# Nanobody substitutions against an Actinomycetes thiol-disulfide isomerase/thioredoxin

Target sequence: MKLLFFSSAFCDPCIETRAVLKQVEQLVPAATIVELDVAAHNDEAERAGIRSTPTVVVLDSDDTEVFRAAGAPTVNQVLVALAKAV

Starting nanobody: EVQLVESGGGLVQAGGSLGLSCSASGLTFSLYSMGWYRQAPGKQREFVARISWSGNTKYADTVKGRFTISRDNAKNTVYLQMNSLKPEDTAVYYCSSSLISTNPYWGQGTLVTVSS

In silico complex, binder last:
């Protein structure tokens, strides 16, 4: 399972999201969690339909999207999303 | 700028084998799903094979057992090994790449001609 975290500079909810994902990494070490700054990854963010930051997208091992949320998610929301990606 | 460059196409006799490769640049390759599609003259582009970021593979029924997709993340390259080729496999083969399964990047294509 893979989690993509789309972020930007000077984004207070991105700081909150980063802290949430740090906890998730400890709880679910099998998950691949990658932060993608939208300024550095503009074309990729556009193709993925990213409209705001933070946005979190969860993909299963077949690259099927099983969860997407704009705004800072909770630890529980991310854990539920990762469970869907099994 | 993302670029996908296919190579290895050519003329081959039926029953033969051919290996295609696709080099990717301008992306974090290990995060991407990679795929091969083909388009014969007068037909729509059709799915051939896909390999996910985690290495899971899928094949079109028409190529299962004959074609093998693989990837080398160290070389930013995806491969298609084509065995037991048939004239029906004649097409332009396109490499694809996507981070999320919509709006993939496409290569320019490489022609494979399988003669009787």
């Amino acid at each position: 399972m893979k989690l993509l975290f789309f972020s930007s500079a000077f984004c207070d909810p991105c700081i909150e999201t980063r802290a949430v994902l740090k906890q998730v990494e400890q709880l679910v070490p099998a998950a691949t969690i990658v932060e993608l700054d939208v300024a550095a990854h503009n074309d990729e963010a556009e193709r993925a339909g990213i409209r705001s930051t933070p946005t979190v997208v969860v993909l299963d091992s077949d690259d099927t999207e099983v969860f997407r949320a704009a705004g800072a998610p909770t630890v529980n929301q991310v854990l539920v999303a990762l469970a869907k990606a099994v | 700028e993302v670029q996908l460059v296919e190579s290895g196409g050519g003329l081959v006799q039926a029953g033969g084998s051919l290996g295609l490769s696709c080099s990717a640049s301008g992306l974090t390759f290990s995060l991407y799903s990679m795929g091969w599609y083909r388009q014969a003259p007068g037909k729509q582009r059709e799915f051939v094979a896909r390999i996910s970021w985690s290495g899971n593979t899928k094949y079109a029924d028409t190529v299962k057992g004959r074609f093998t997709i693989s990837r080398d993340n160290a070389k930013n390259t995806v491969y298609l090994q084509m065995n037991s080729l048939k004239p029906e496999d004649t097409a332009v083969y396109y490499c694809s790449s996507s981070l999320i399964s919509t709006n993939p990047y496409w290569g320019q294509g490489t022609l494979v001609t399988v003669s009787s």

The target site combined strand residues Lys2, Leu4 and Asp63, a loop carrying Ser61 and Asp62, and a helix bearing Asp43, Glu44, Arg47 and Ala48. Numbering is sequential along each chain, and all substitutions are in the nanobody. Every structure and binding change here was computed, with no measurement to confirm it.

## Trp53 to Ile, Tyr105 to Ala

In CDR2, Trp53 touched target Met1, Lys2 and Thr32 and hydrogen-bonded to Asp60 and Asp63. In CDR3, Tyr105 met target Asp43 and Arg47. Together the substitutions were predicted to impair engagement. Ile53 reached only Lys2 and Ala105 grazed Arg47, so losing either ring could have been responsible.

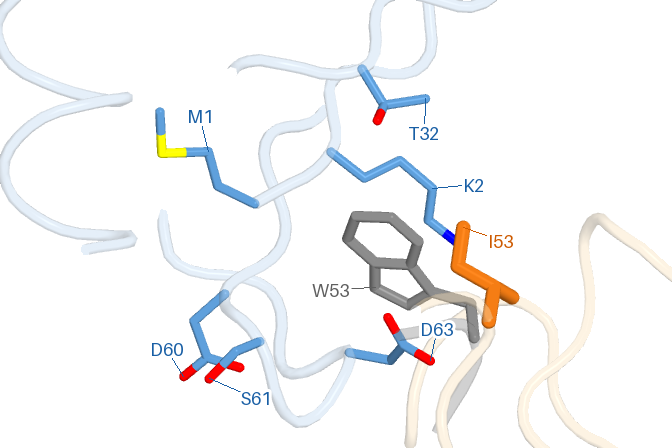
Trp53 to Ile near target Met1, Lys2 and Asp63, with the old side chain gray, the new orange and target residues blue. Dashes in these pictures mark polar contacts in a single prediction; some don't hold up in repeat predictions, and the text doesn't count them.

## Thr102 to Ala

Thr102 in CDR3 only brushed target Arg47. With alanine, the modelled complex was about equally stable. The contact stayed marginal, suggesting threonine contributed little.

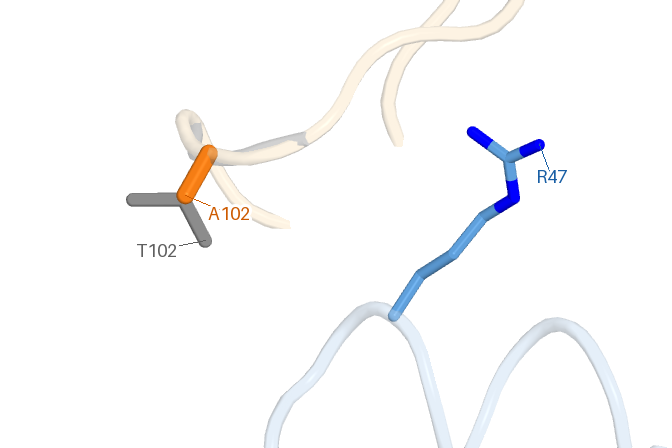
Thr102 to Ala beside target Arg47.

## Ile100 to Gly

Ile100 in CDR3 rested against target Leu4, Ala48 and Val57. Incorporating glycine reduced predicted affinity. A new backbone hydrogen bond to target Asp63 apparently could not replace that hydrophobic contact.

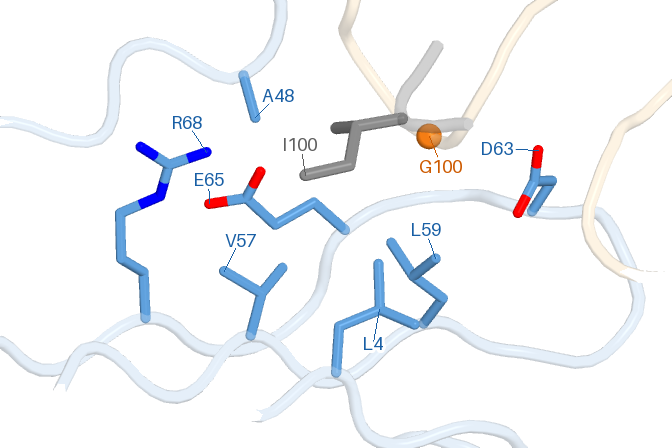
Ile100 to Gly near target Leu4, Ala48 and Val57.

## Ser52 to Asp, Ser54 to Lys, Tyr105 to Trp

Both CDR2 serines hydrogen-bonded to the target Ser61 backbone, while Tyr105 bonded to target Asp43. In simulations, this variant bound about as favorably as the running best. All three bonds disappeared, but Trp105 still covered Asp43 and Arg47, and binder Ser101 gained a backbone bond to target Asp63, possibly compensating.

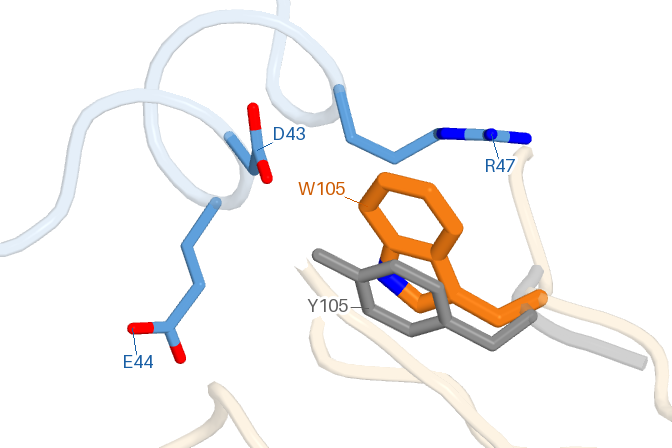
Tyr105 to Trp beside target Asp43, Glu44 and Arg47.

## Arg50 to Lys, Ile100 to Arg

Arg50 in CDR2 bonded to the target Asp62 backbone, and Ile100 occupied the hydrophobic patch. The computed result was a loss of binding. Lys50 kept its bond, while Arg100 formed a salt bridge with target Glu65 but approached target Arg68. Charge repulsion may have contributed, though neither substitution was tested alone.

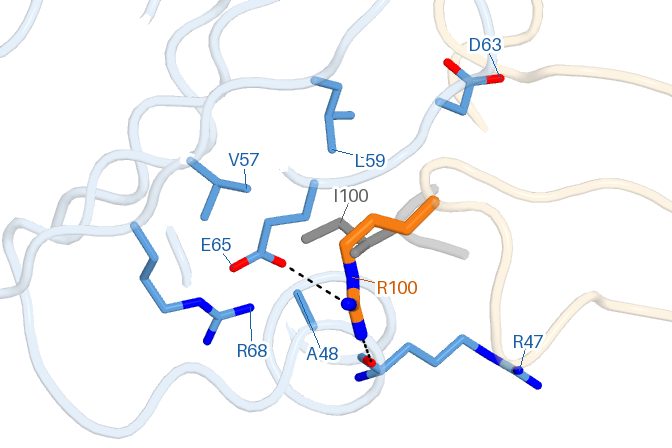
Ile100 to Arg near target Ala48, Glu65 and Arg68.

## Tyr32 to Ala

Tyr32 in CDR1 lay against target Glu44 and hydrogen-bonded to it. With alanine, the binder was expected to bind about as tightly. Ala32 made no lasting contact, but binder Thr28 picked up bonds to Glu44, perhaps covering the loss.

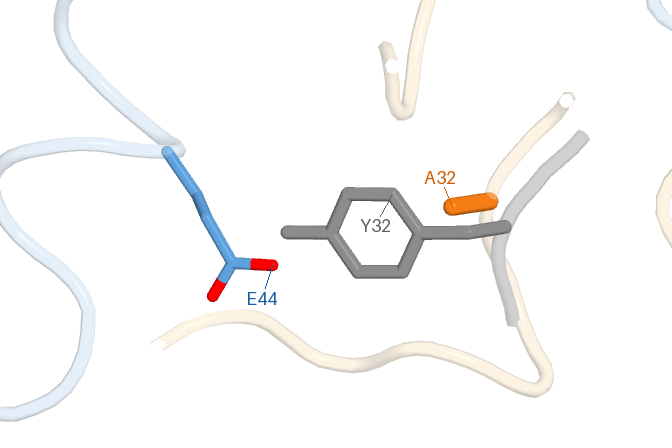
Tyr32 to Ala beside target Glu44.

## Asn56 to Asp, Leu99 to Arg

Asn56 in CDR2 bonded to target Ser61 and Asp62, and Leu99 in CDR3 touched target Leu4. Predicted engagement was severely impaired. The variant could not be placed reliably, leaving its contacts unknown. An acid beside Asp62 and a charge against Leu4 were both plausible liabilities.

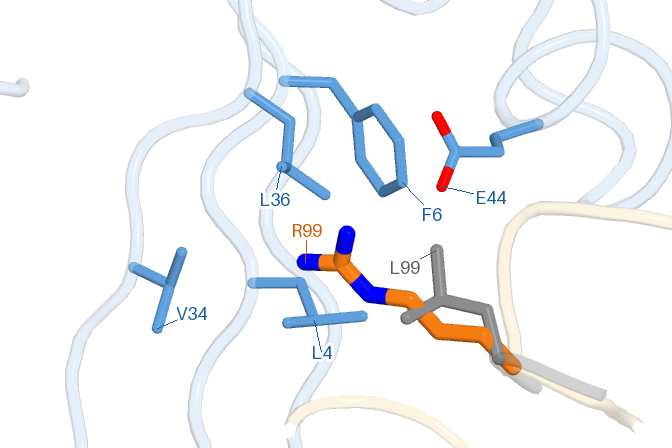
Leu99 to Arg, laid onto the earlier design's pose, near target Leu4, Phe6 and Glu44.

## Ile100 to Val

This substitution trimmed one carbon from the side chain meeting target Leu4, Ala48 and Val57. The modelled complex was more stable, making this the running best. Val100 kept only Ala48, while binder Leu31 gained target Leu36 and binder Thr28 bonded to target Glu44. Some hydrogen bonds were lost too, so the contacts offered no clear explanation, though valine may have let the loops settle better.

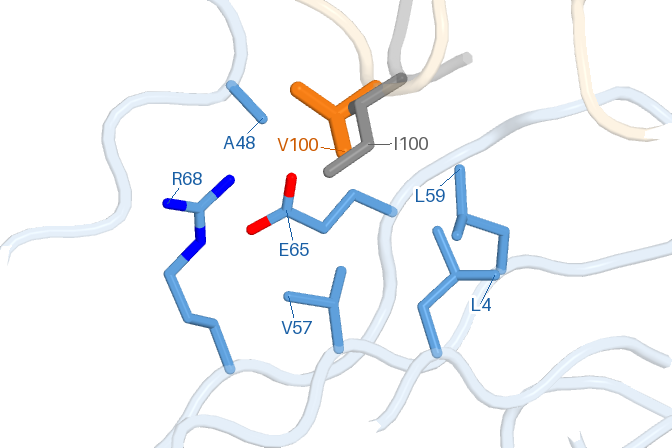
Ile100 to Val near target Leu4, Ala48 and Val57.

## Ser33 to Ala, Trp53 to Phe

Ser33 in CDR1 and Trp53 both touched target Asp63, their side-chain hydrogen bonds to it now gone. Incorporating the pair boosted predicted affinity, and both were carried forward. Ala33 still met Asp63, and Phe53 covered target Met1, Lys2, Ser61 and Asp63. Binder Leu99 and Asn103 gained backbone bonds to target Lys2 and Arg47, respectively. Shedding underused polar groups may have helped, but neither substitution was isolated.

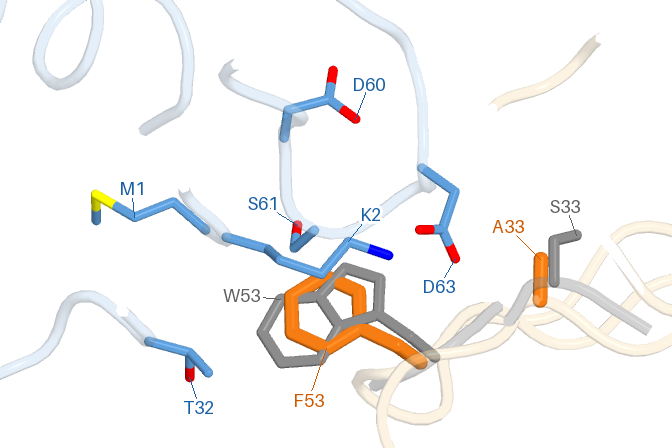
Trp53 to Phe and Ser33 to Ala near target Met1, Lys2 and Asp63.

## Tyr105 to His

Tyr105 bonded to target Asp43 and leaned on Arg47. In simulations, the histidine variant bound about as favorably as the running best. His105 stayed against Arg47 and hydrogen-bonded to it and target Glu44, suggesting another ring could serve.

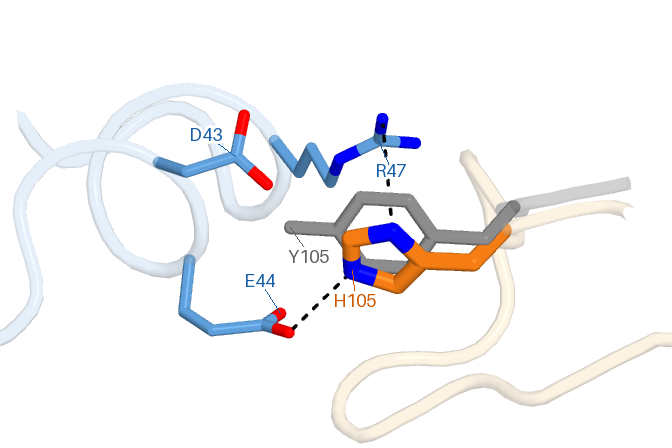
Tyr105 to His beside target Asp43, Glu44 and Arg47.

## Ser54 to His, Leu99 to Tyr, Asn103 to Ala

Ser54 contacted target Ser61, Leu99 held target Lys2 and Leu4, and Asn103 in CDR3 met target Arg47. The computed result was a large loss of binding. The pose shifted: His54 moved to target Thr32, Tyr99 turned to the helix, and Ala103 lost steady contact. Tyrosine may have been too bulky, but any of the three could have contributed.

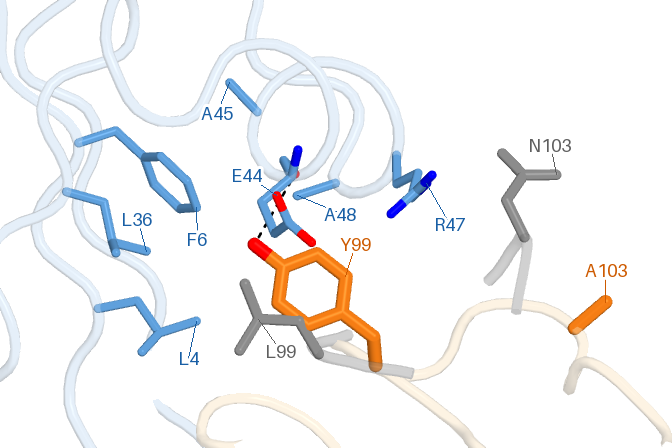
Leu99 to Tyr and Asn103 to Ala near target Leu4, Glu44 and Arg47.

## Tyr105 to Glu

Tyr105 still spanned target Asp43 and Arg47. With glutamate, the binder was expected to bind less tightly. Glu105 formed a salt bridge with Arg47 but lost Asp43, and binder Asn103 no longer lay against Arg47. A ring probably suited this spot better than an acid near target Asp43 and Glu44.

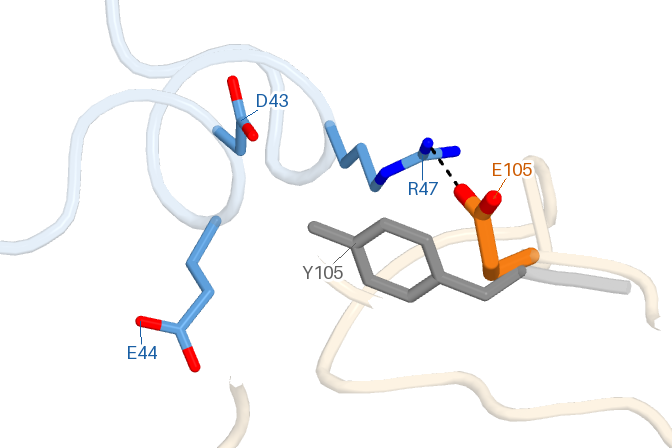
Tyr105 to Glu beside target Asp43, Glu44 and Arg47.

## Ser101 to Pro, Thr102 to Ile, Asn103 to Asp

Ser101 bonded to the target Asp63 backbone, Thr102 skimmed target Arg47, and Asn103 held Arg47 through a backbone bond. Predicted engagement was enhanced, and all three joined the running best. Pro101 lightly touched target Leu59 and Asp63, Ile102 reached target Ala48, and Asp103 added a salt bridge to Arg47. Loop stiffening, hydrophobic contact and charge pairing could each have helped.

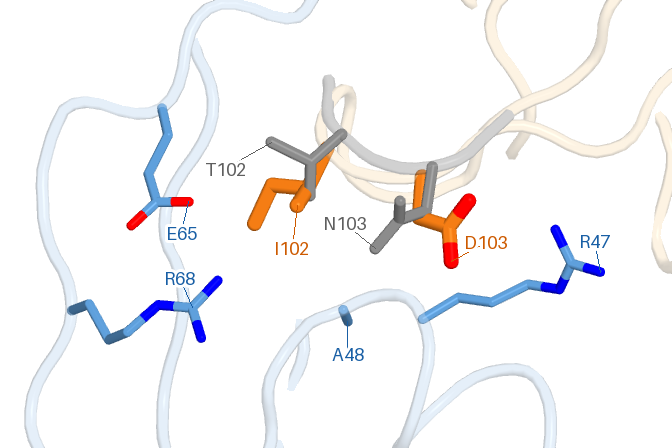
Asn103 to Asp and Thr102 to Ile near target Arg47 and Ala48.

## Ser52 to Gly

Ser52 bonded to the target Ser61 backbone and nestled against Asp62 and Asp63. With glycine, the modelled complex was far less stable. Gly52 only grazed Asp63, and binder Phe53 lost Ser61. Since the earlier Asp52 combination was tolerated without that bond, glycine's flexibility or missing side chain may have mattered more.

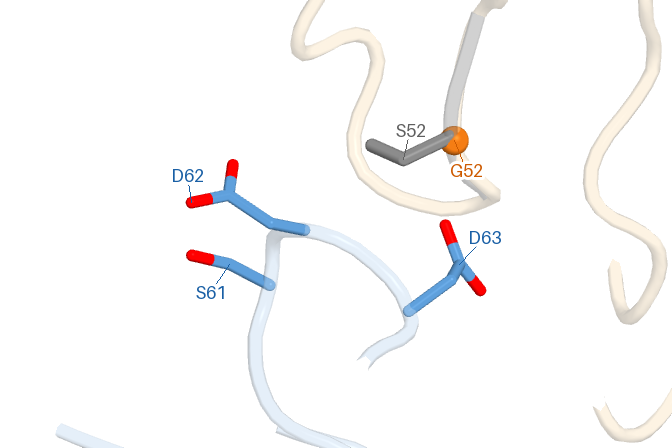
Ser52 to Gly beside target Ser61, Asp62 and Asp63.

## Ala33 to Leu

Ala33 sat against target Asp63. Incorporating leucine raised predicted affinity, giving a new running best. Leu33 had the same partner, so the contacts did not explain the gain, although it may have filled the space better.

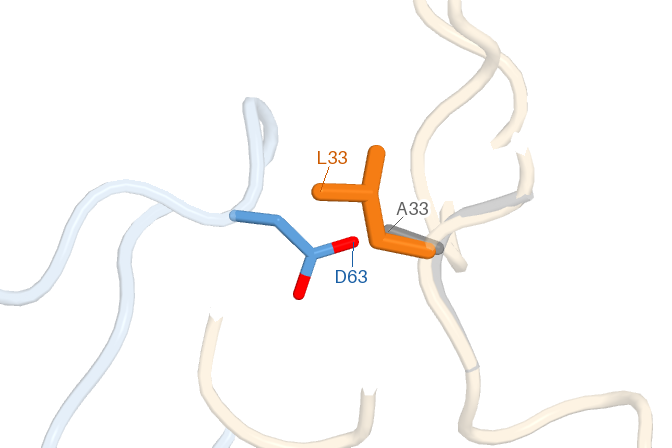
Ala33 to Leu beside target Asp63.

## Leu99 to Asn, Asp103 to Asn

Leu99 met target Lys2 and Leu4, while Asp103 paired with target Arg47. In simulations, this variant bound far less favorably than the running best. Asn99 added hydrogen bonds to target Lys2 and Glu44, but the salt bridge vanished and binder Ile102 lost target Ala48. Both the missing charge and a polar group against Leu4 could have been costly.

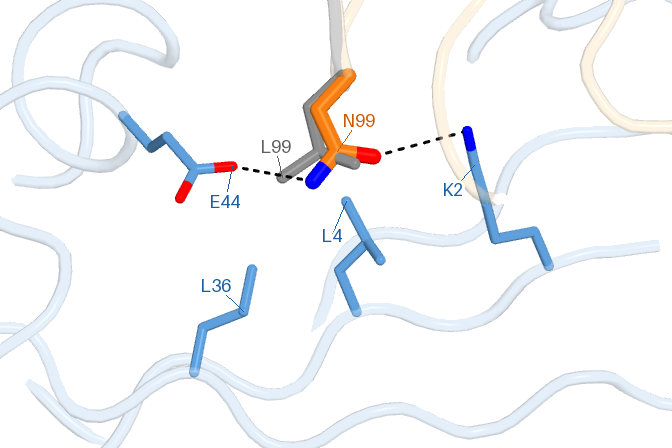
Leu99 to Asn near target Lys2, Leu4 and Glu44.

## The resulting design and the target's preferences

The overall best carried Leu33, Phe53, Val100, Pro101, Ile102 and Asp103. It had a confidently modelled interface and was predicted to bind far better than the start.

Final sequence: EVQLVESGGGLVQAGGSLGLSCSASGLTFSLYLMGWYRQAPGKQREFVARISFSGNTKYADTVKGRFTISRDNAKNTVYLQMNSLKPEDTAVYYCSSSLVPIDPYWGQGTLVTVSS

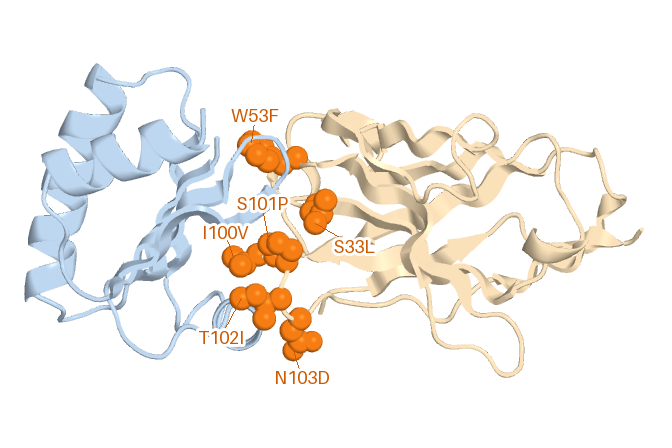
The whole final complex, with the target pale blue, the binder pale orange and side chains differing from the start as orange spheres.

In CDR3, the predictions favored hydrophobic side chains of moderate size: Leu99 against target Leu4, and Val100 against target Ala48. Pro101, Ile102 and Asp103 were favored as a group, with the acid paired to target Arg47. Position 105 did best with a ring against that same arginine.

Around target residues 61 to 63, they favored Leu33, an aromatic Phe53 that also covered target Met1 and Lys2, and retention of Ser52, with Ser54 and Asn56 supplying further hydrogen bonds. The Tyr32 side chain appeared dispensable in the starting design.

They disfavored glycine at 52 or 100 and glutamate at 105. Every variant replacing Leu99 fared much worse, though each carried other substitutions. New salt bridges or hydrogen bonds did not reliably improve predicted binding when they displaced a ring or a hydrophobic side chain.